The target is the transporter-associated domain-containing protein from an unclassified Aureimonas bacterium; the chain shown may be one domain of a longer protein.

Target sequence: MRPAEAVSSAKRGIAELFVGESIQNLGLEEIEYSDDERVWHITLGFSRPWDDRRGLSNLLGADALANRHYRVVKVRDEDGAIISVKLRELN

The binder is a nanobody, a single antibody domain that meets its target mainly through three loops, CDR1, CDR2 and CDR3. Its residues are numbered sequentially along the chain, not by an antibody scheme.

Starting binder sequence: EVQLQASGGGLVQAGGSLRLSCAASRSLSEFFYMGWYRQAPGKQRELVASIFLGGTLRYPDSVKGRFAISRDNAENTVYLQMNSLKPEDTAVYYCNTLTRAGRDFWGQGTQVTVSS

Structure prediction before any mutation:
Amino acid sequence: MRPAEAVSSAKRGIAELFVGESIQNLGLEEIEYSDDERVWHITLGFSRPWDDRRGLSNLLGADALANRHYRVVKVRDEDGAIISVKLRELN
Amino acid sequence: EVQLQASGGGLVQAGGSLRLSCAASRSLSEFFYMGWYRQAPGKQRELVASIFLGGTLRYPDSVKGRFAISRDNAENTVYLQMNSLKPEDTAVYYCNTLTRAGRDFWGQGTQVTVSS
Repeated sequence: MRPAEAVSSAKRGIAELFVGESIQNLGLEEIEYSDDERVWHITLGFSRPWDDRRGLSNLLGADALANRHYRVVKVRDEDGAIISVKLRELN
Repeated sequence: EVQLQASGGGLVQAGGSLRLSCAASRSLSEFFYMGWYRQAPGKQRELVASIFLGGTLRYPDSVKGRFAISRDNAENTVYLQMNSLKPEDTAVYYCNTLTRAGRDFWGQGTQVTVSS
């Protein structure tokens, strides 16, 4: 499948996983392809509105706007099926 | 809006070489993916080479070892070096990008014809 199709599948998977949470600013952060697995590795970032309601000090400090969540979505190249959704490992 | 200009096609004898260029209207750092595809008459468009922002390369077996994709960030251009050309490489070649919004864009094709 084309990269744009894989991204669309990954975005749908995230939207379904977080149904009812009104996630915002869902965007592509990274994309890679694994030849061994025949799988796309698609990193998406998004914001959750309740994270922005933490104390006025967080909002005034502007760090609340940087509180994004990241997921690595594995998408099978053959049919676009979502294989897994995992937290991005940060070092 | 992203504009892609593909060029460098032409007529070449089997065993020859060509270098295709794809000039982008924006910095290549804004794209997560740059790829070359080809379509021969009566066939589906197929991947020929791709480069991801992080530098990972992908080639189908049909061209591996003969074709090489590269990029020049200073010139906002992606190249496809095609060596040891065969008549079955005859096709219209297209370049393609993927933006941060997850949308793809295509250049117009450039014809490559390999005579026996």

The site on the target combines two surfaces. One is a helix face carrying Pro3, Ala4, Val7 and Lys11. The other is a strand running from Gly27 to Tyr33, with Trp40 and Leu44 nearby. Nonpolar side chains such as Leu28 and Ile31 sit among acids: Glu29, Glu30, Glu32, Asp35 and Asp77. Arg2 adds a positive charge at one edge.

Everything below is computed, structures and outcomes alike: a structure prediction model's view of the interface, not a laboratory assay, decides how each mutant fares. Each mutant is compared with the incumbent, the best design so far, and replaces it only if it is predicted to do better.

## First mutant: Ala101→Leu and Gly102→Ala

Both changes fall in CDR3. In the starting design, the binder's Ala101 only grazes the target's Lys11, and Gly102 only grazes Ala4. The mutant with Ala101→Leu and Gly102→Ala should bind the target about as avidly as the incumbent, by prediction, so the starting design stays.

Leu101 still does no more than brush Lys11, while Ala102 now rests against Val7. A single methyl group probably adds too little surface to matter.

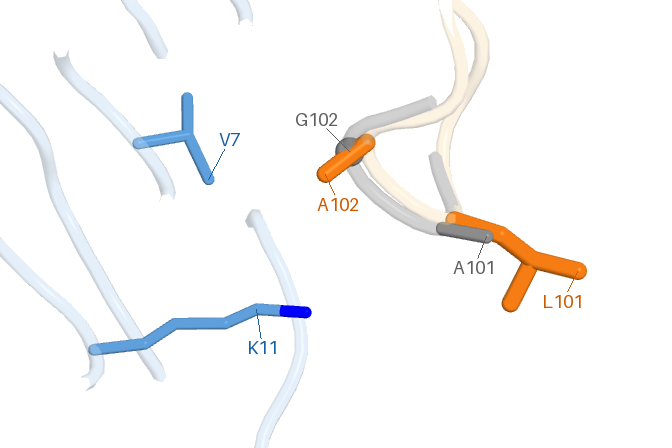
Ala101→Leu and Gly102→Ala in CDR3, near the target's Val7 and Lys11, with the old side chains in gray, the new ones in orange and the target's residues in blue. Here and below, any dashes link polar atoms that lie close in one sampled model; only those that persist from model to model count as bonds in the text.

## Second mutant: Gly54→Thr and Thr56→His

These changes are in CDR2. Gly54 has no side chain and merely skims the target's Glu32; Thr56 hydrogen-bonds to that same acid. Entry note: the Gly54→Thr, Thr56→His variant is predicted to bind the target more tightly than the incumbent, and it becomes the new incumbent.

Thr54 takes over the hydrogen bond to Glu32, and His56 makes one to Asp35. The likely gain is that two polar side chains now serve two acids, though the pair does not show how much each change contributes.

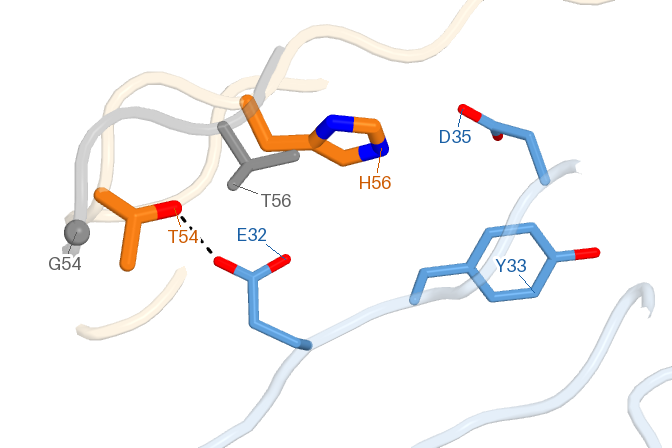
Gly54→Thr and Thr56→His in CDR2, beside the target's Glu32, Tyr33 and Asp35.

## Third mutant: Leu98→Lys and Asp104→Gly

Here both changes are in CDR3. Leu98 lies against the target's Ala4 and Ile31, while Asp104 forms a salt bridge with Arg2 and also touches Ala4. As for Leu98→Lys with Asp104→Gly, the binder is predicted to end up binding far worse, so the incumbent stays.

The model cannot place either new residue with confidence. One plausible cost is that glycine has no acid to pair with Arg2, but the two changes cannot be separated.

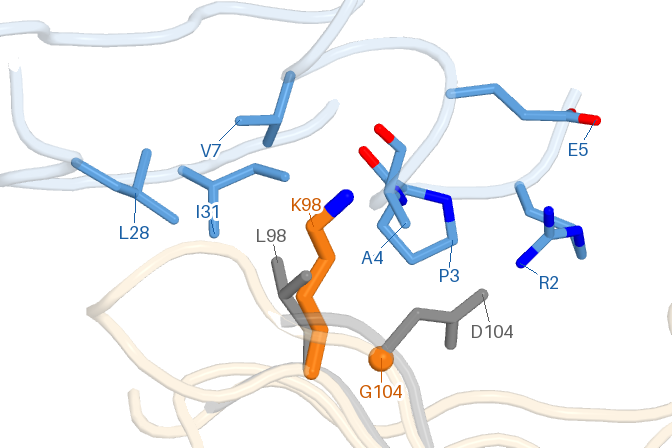
Leu98→Lys and Asp104→Gly, laid onto the earlier design's pose, near the target's Arg2, Pro3, Ala4, Glu5, Val7, Leu28 and Ile31.

## Fourth mutant: Tyr33→Lys and Gly102→Phe

Tyr33, in CDR1, rests on the target's Pro3. Gly102, in CDR3, just reaches Leu28. Judged against the incumbent, Tyr33→Lys with Gly102→Phe is predicted to confer greatly diminished binding, and the incumbent is kept.

The binder settles in a different pose. Lys33 forms a salt bridge with Glu16, and Phe102 lies against Ser9, Arg12, Gly13 and Ile82, away from most of the original site. Swapping an aromatic ring for a charged chain may loosen the hold on Pro3, but the contacts do not show which change moves the binder.

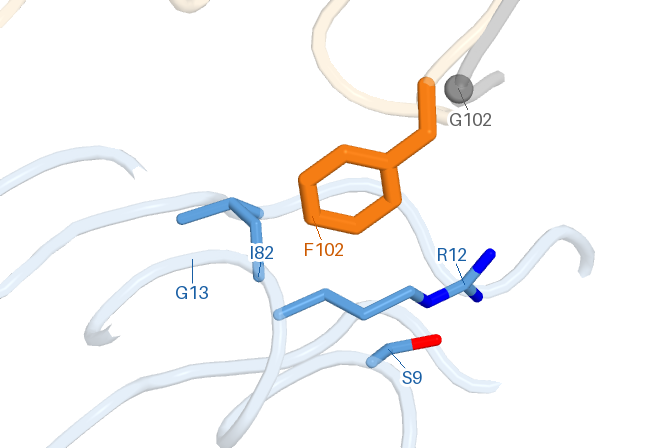
Gly102→Phe in the new pose, with the old binder laid onto it, near the target's Ser9, Arg12, Gly13 and Ile82.

## Fifth mutant: Phe52→Met and Gly102→Asn

Phe52, in CDR2, sits against four target residues: Ile31, Glu32, Tyr33 and Trp40. Gly102 again only brushes Leu28. Relative to the incumbent, Phe52→Met with Gly102→Asn is predicted to make the interaction with the target much weaker. The incumbent holds.

Met52 keeps Ile31, Glu32 and Trp40 but loses Tyr33, while Asn102 gains Val7. Elsewhere, the binder's Arg58 drops its hydrogen bond to Tyr33, and Leu98 leaves Ile31. Methionine lacks the flat ring that suits aromatic neighbors, which may be part of the cost.

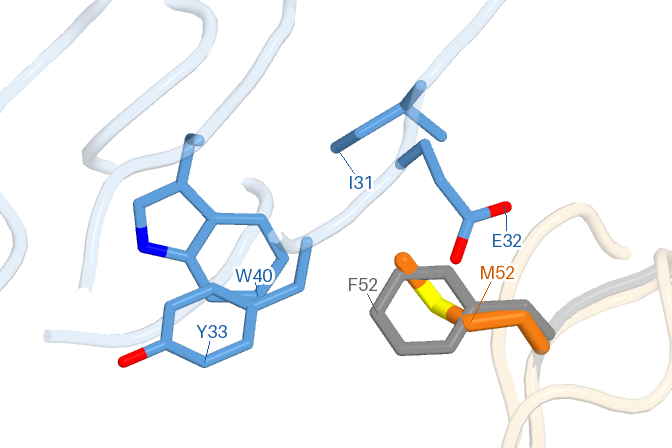
Phe52→Met in CDR2, against the target's Ile31, Glu32, Tyr33 and Trp40.

## Sixth mutant: Thr54→Arg and Gly102→Trp

Thr54 holds its hydrogen bond to the target's Glu32, and Gly102 still has only a glancing contact with Leu28. The model predicts that Thr54→Arg with Gly102→Trp strengthens the interface with the target, so this mutant becomes the incumbent.

Arg54 forms a salt bridge with Glu30 and lies along it. Trp102 covers Val7, Lys11, Leu26, Gly27, Leu28 and Leu44. In addition, Leu98 reaches Pro3, and Arg100 hydrogen-bonds to the backbone of Leu28. A new charge pair and a large aromatic surface are both plausible contributors, and they arrive together.

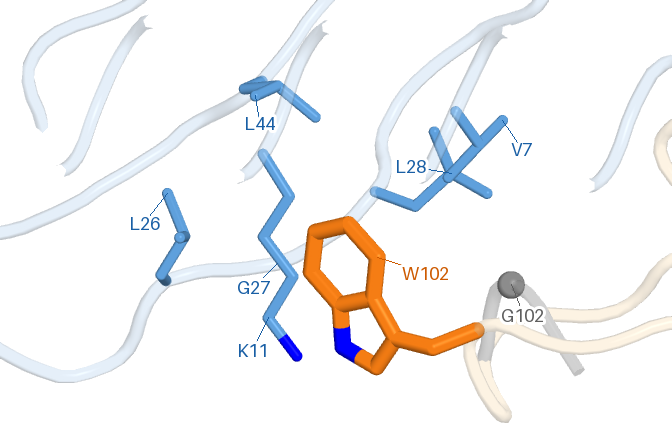
Gly102→Trp in CDR3, among the target's Val7, Lys11, Leu26, Gly27, Leu28 and Leu44.

## Seventh mutant: His56→Thr and Leu98→Asn

His56 hydrogen-bonds to the target's Asp35. Leu98 now touches Pro3, Ala4, Leu28 and Ile31. The mutant with His56→Thr and Leu98→Asn should, by prediction, bind the target far less avidly than the incumbent, which remains in place.

Neither Thr56 nor Asn98 is placed with confidence, so there are no dependable new contacts to read. The model does not reveal which change does the damage.

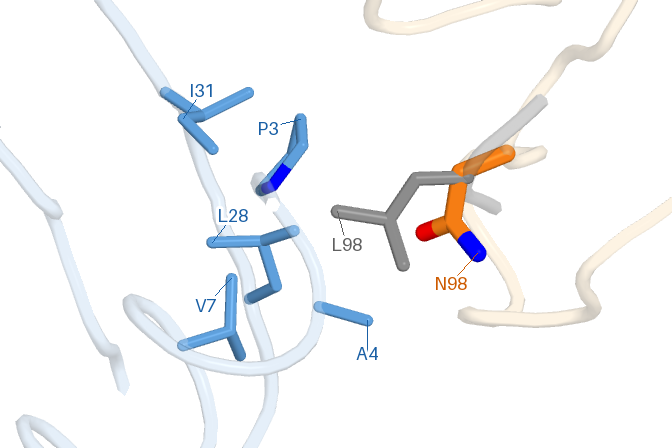
Leu98→Asn in CDR3, near the target's Pro3, Ala4, Val7, Leu28 and Ile31.

## Eighth mutant: Leu98→Asn and Asp104→Glu

Leu98 has the same four neighbors as before, and Asp104 pairs with the target's Arg2 while touching Ala4. Entry note: the Leu98→Asn, Asp104→Glu variant is predicted to bind the target much less tightly than the incumbent, so nothing is carried forward.

Asn98 only skims Pro3 and Ala4. Glu104 keeps both the salt bridge to Arg2 and the contact with Ala4, but Arg100 loses its hydrogen bond to the backbone of Leu28. Since the charge pair at 104 survives, its loss cannot be the explanation; the rest stays unresolved.

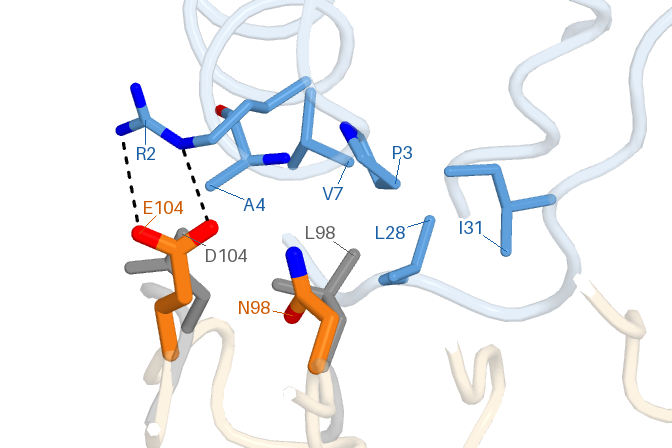
Leu98→Asn and Asp104→Glu in CDR3, near the target's Arg2, Pro3, Ala4, Val7, Leu28 and Ile31.

## Ninth mutant: Phe32→Tyr and Leu57→Ile

Phe32, in CDR1, lies across the target's Leu28, Glu29, Glu30 and Ile31. Leu57, in CDR2, scarcely meets Asp35. As for Phe32→Tyr with Leu57→Ile, the binder is predicted to end up binding worse, and the incumbent stays.

Tyr32 keeps all four neighbors and adds hydrogen bonds to the backbone of Leu28 and Glu29; Ile57 has no steady contact. Arg58 gains a salt bridge with Asp35 but loses its hydrogen bond to Tyr33, and Arg100 loses the one to the backbone of Leu28. The new hydrogen bonds perhaps do not repay those lost by the arginines.

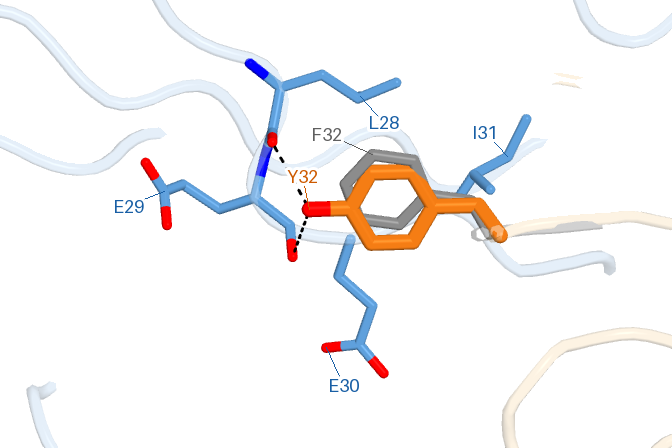
Phe32→Tyr in CDR1, across the target's Leu28, Glu29, Glu30 and Ile31.

## Tenth mutant: Phe32→Lys and Arg54→Tyr

Phe32 covers the same four strand residues, and Arg54 forms its salt bridge with the target's Glu30. Judged against the incumbent, Phe32→Lys with Arg54→Tyr is predicted to confer diminished binding, so the incumbent holds.

Lys32 keeps Leu28 and Glu29, hydrogen-bonding to the latter's backbone, but loses Glu30 and Ile31. Tyr54 still touches Glu30. Nearby, His56 trades its hydrogen bond with Asp35 for contact with Glu32, Arg58 gains a salt bridge with Asp35, and Arg100 touches Gly27 but loses its hydrogen bond to the backbone of Leu28. Leu98 also leaves Ile31. A likely cost is that tyrosine has no positive charge to offer Glu30.

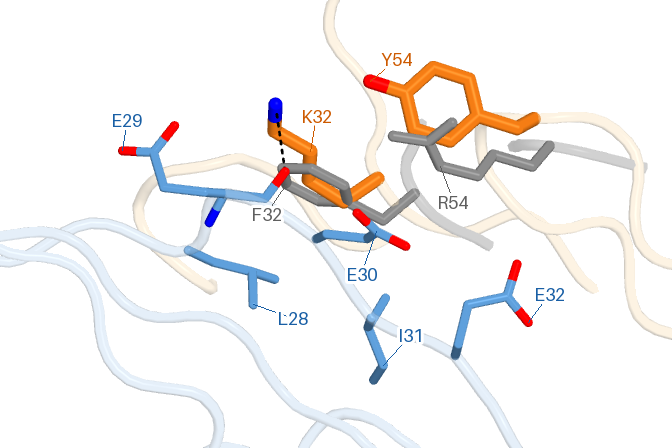
Phe32→Lys and Arg54→Tyr, near the target's Leu28, Glu29, Glu30, Ile31 and Glu32.

## Eleventh mutant: Phe52→His and Arg100→Tyr

Phe52 sits against the target's Ile31, Glu32, Tyr33 and Trp40. Arg100, in CDR3, forms a salt bridge with Glu29 and hydrogen-bonds to the backbone of Leu28. Relative to the incumbent, Phe52→His with Arg100→Tyr is predicted to make the interaction with the target far weaker. The incumbent stays.

The model places neither new residue confidently. Tyrosine cannot replace arginine's charge opposite Glu29, which may be one reason, though the histidine could matter as much.

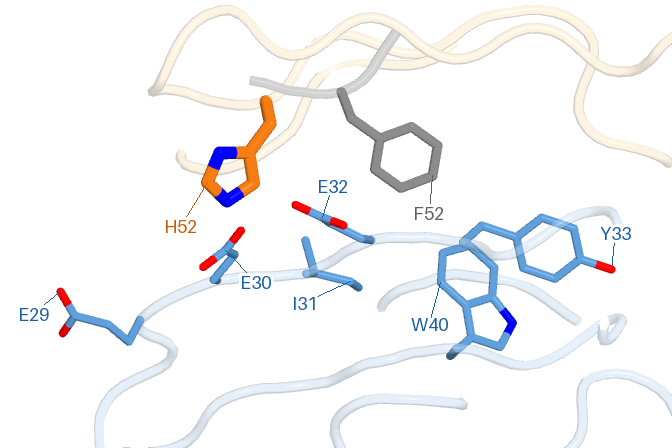
Phe52→His in CDR2, near the target's Glu29, Glu30, Ile31, Glu32, Tyr33 and Trp40.

## Twelfth mutant: Phe32→Leu and Leu98→Asn

Phe32 still spans the target's Leu28, Glu29, Glu30 and Ile31, and Leu98 touches Pro3, Ala4, Leu28 and Ile31. The model predicts that Phe32→Leu with Leu98→Asn strengthens the interface with the target, and this mutant becomes the incumbent.

Leu32 keeps all four neighbors, as a nonpolar replacement plausibly can. Asn98 keeps only Ile31, so the contacts do not explain the gain. Asn98 is evidently tolerated in this pairing, but that does not show it helps by itself.

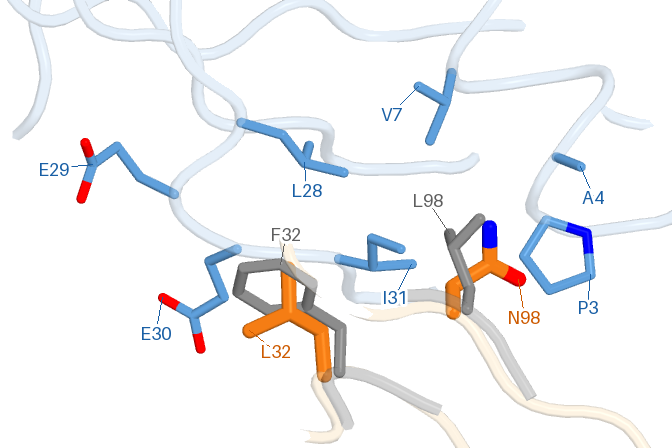
Phe32→Leu and Leu98→Asn, near the target's Pro3, Ala4, Val7, Leu28, Glu29, Glu30 and Ile31.

## Thirteenth mutant: Arg54→Thr and Ala101→Arg

Arg54 pairs with the target's Glu30, while Ala101 makes only marginal contact with Leu28. The mutant with Arg54→Thr and Ala101→Arg should, by prediction, bind the target far less avidly than the incumbent, which is retained.

Thr54 turns to Glu32, touching it and hydrogen-bonding to it, and Arg101 finds no steady partner. Uncharged threonine gives up the salt bridge to Glu30, a probable part of the loss.

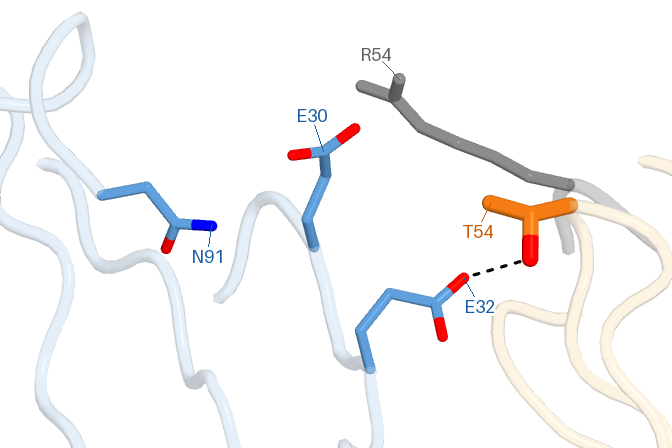
Arg54→Thr in CDR2, near the target's Glu30, Glu32 and Asn91.

## Fourteenth mutant: Arg54→Asn and Trp102→His

Arg54 again starts from its salt bridge with the target's Glu30, and Trp102 from its broad contact with Val7, Lys11, Leu26, Gly27, Leu28 and Leu44. Entry note: the Arg54→Asn, Trp102→His variant is predicted to bind the target much less tightly than the incumbent, which stays.

Asn54 hydrogen-bonds to Glu32. His102 touches Val7, Ser8 and Lys11, with hydrogen bonds to Lys11 and the backbone of Ala4. Meanwhile His56 loses its hydrogen bond to Glu32 and its contact with Tyr33, and Asp104 loses its salt bridge with Arg2. The smaller histidine ring leaves much of tryptophan's nonpolar surface uncovered, a likely contributor.

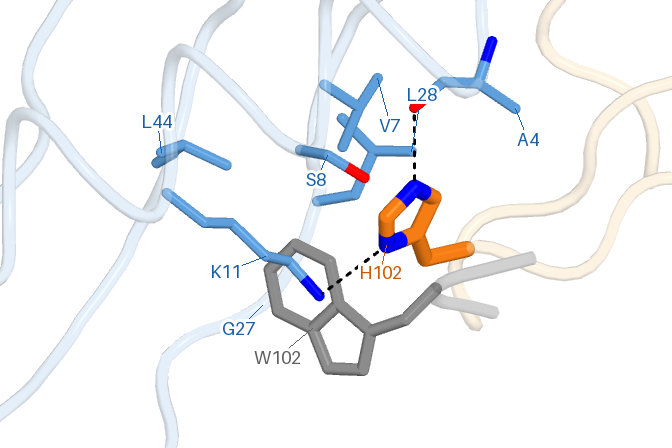
Trp102→His in CDR3, near the target's Ala4, Val7, Ser8, Lys11, Gly27, Leu28 and Leu44.

## Fifteenth mutant: Arg58→Lys and Arg100→Lys

Arg58, in CDR2, touches and hydrogen-bonds to the target's Tyr33 and forms a salt bridge with Asp77. Arg100 pairs with Glu29 and hydrogen-bonds to the backbone of Leu28. As for Arg58→Lys with Arg100→Lys, the binder is predicted to end up binding far worse, and the incumbent remains.

Neither lysine is placed with confidence. Both keep the positive charge, so charge alone seems insufficient; arginine's larger head group, able to form more hydrogen bonds, may be what is missed.

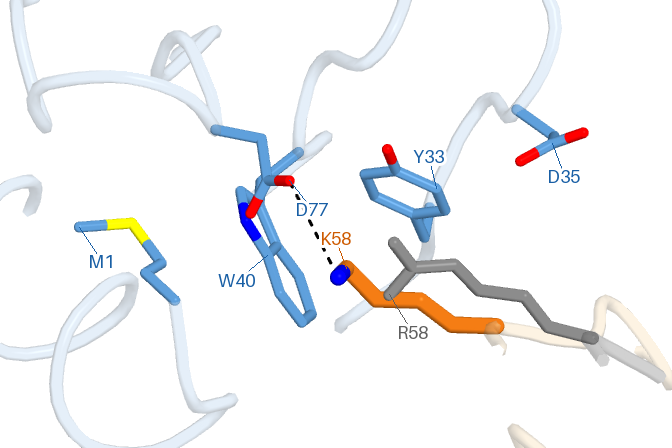
Arg58→Lys in CDR2, near the target's Met1, Tyr33, Asp35, Trp40 and Asp77.

## Sixteenth mutant: Leu32→Thr and Tyr33→Met

These CDR1 neighbors do different jobs: Leu32 covers the target's Leu28, Glu29, Glu30 and Ile31, while Tyr33 rests on Pro3. Judged against the incumbent, Leu32→Thr with Tyr33→Met is predicted to confer greatly diminished binding. The incumbent is unchanged.

Thr32 keeps only Leu28. Met33 keeps Pro3 and adds Ile31, but Arg58 loses its hydrogen bond to Tyr33 and Asn98 leaves Ile31. Threonine is smaller and more polar than leucine, which fits the lost coverage.

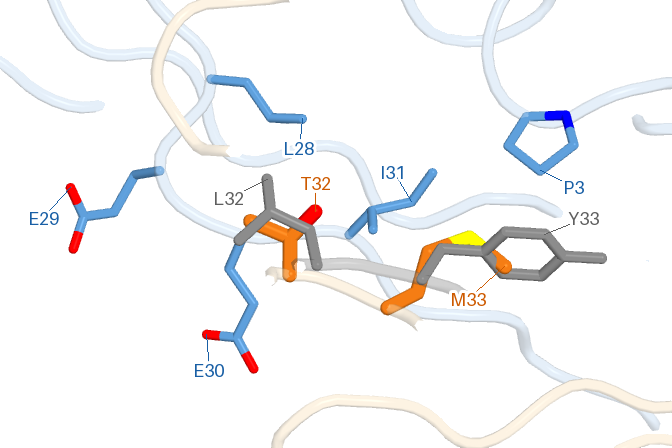
Leu32→Thr and Tyr33→Met in CDR1, near the target's Pro3, Leu28, Glu29, Glu30 and Ile31.

## Seventeenth mutant: Tyr33→Trp and Arg54→Gln

Tyr33 rests on the target's Pro3, and Arg54 holds Glu30. Relative to the incumbent, Tyr33→Trp with Arg54→Gln is predicted to make the interaction with the target much weaker, so the incumbent stands.

Trp33 keeps Pro3 and adds Ala4, but Gln54 only skims Glu30, Ile31 and Glu32. Arg58 loses its hydrogen bond to Tyr33, and Arg100 its salt bridge with Glu29. Glutamine is polar but uncharged, so it cannot replace the salt bridge to Glu30, a likely share of the cost.

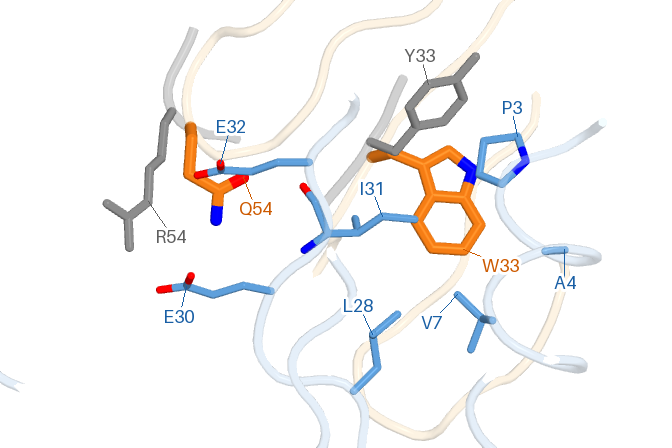
Tyr33→Trp and Arg54→Gln, near the target's Pro3, Ala4, Val7, Leu28, Glu30, Ile31 and Glu32.

## The best design and what this target wants

The twelfth mutant is the best overall. It differs from the start by Phe32→Leu, Gly54→Arg, Thr56→His, Leu98→Asn and Gly102→Trp, and is predicted to bind far better than the starting design, through an interface the model places with confidence.

Final binder sequence: EVQLQASGGGLVQAGGSLRLSCAASRSLSEFLYMGWYRQAPGKQRELVASIFLRGHLRYPDSVKGRFAISRDNAENTVYLQMNSLKPEDTAVYYCNTNTRAWRDFWGQGTQVTVSS

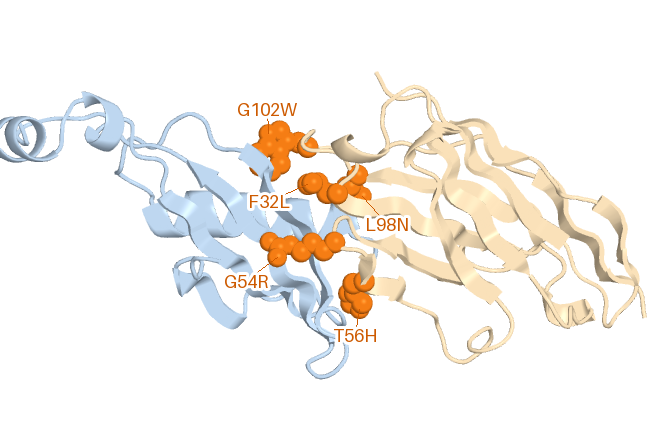
The whole final complex, with the target in pale blue, the binder in pale orange and the five side chains that differ from the start as orange spheres.

The predictions favor a binder that matches this site's mix of greasy and acidic surface. Because the changes came in pairs, each lesson about a single position is provisional.

For nonpolar contact, position 102 favors tryptophan, which spans the helix face and the strand. Alanine there changes little, and histidine, asparagine and phenylalanine appear only in losing pairs. Position 52 favors phenylalanine against Ile31, Tyr33 and Trp40; methionine and histidine both accompany large losses. Position 32 favors a nonpolar side chain, with leucine in the best design, while tyrosine, lysine and threonine all sit in weaker mutants. At position 33, tyrosine on Pro3 is best kept: lysine, methionine and tryptophan all coincide with large losses.

For the acids, arginine is favored at 54 facing Glu30, at 58 facing Tyr33 and Asp77, and at 100 facing Glu29. Uncharged replacements at 54 all fall short of arginine, and the double swap to lysine at 58 and 100 warns against treating positive charges as interchangeable. Histidine at 56 suits the area around Glu32 and Asp35. Aspartate at 104 answers Arg2; glycine and even glutamate appear only in losing pairs.

Position 98 stays open: asparagine appears in the best design but also in two much weaker mutants, so its value seems to depend on its partners. Positions 57 and 101 lie at the margin, and no change there brings a predicted gain. What to avoid, then, is trading away an arginine's salt bridge, shrinking the large side chains at 52 and 102, or putting polar groups at 32 for the sake of an extra hydrogen bond.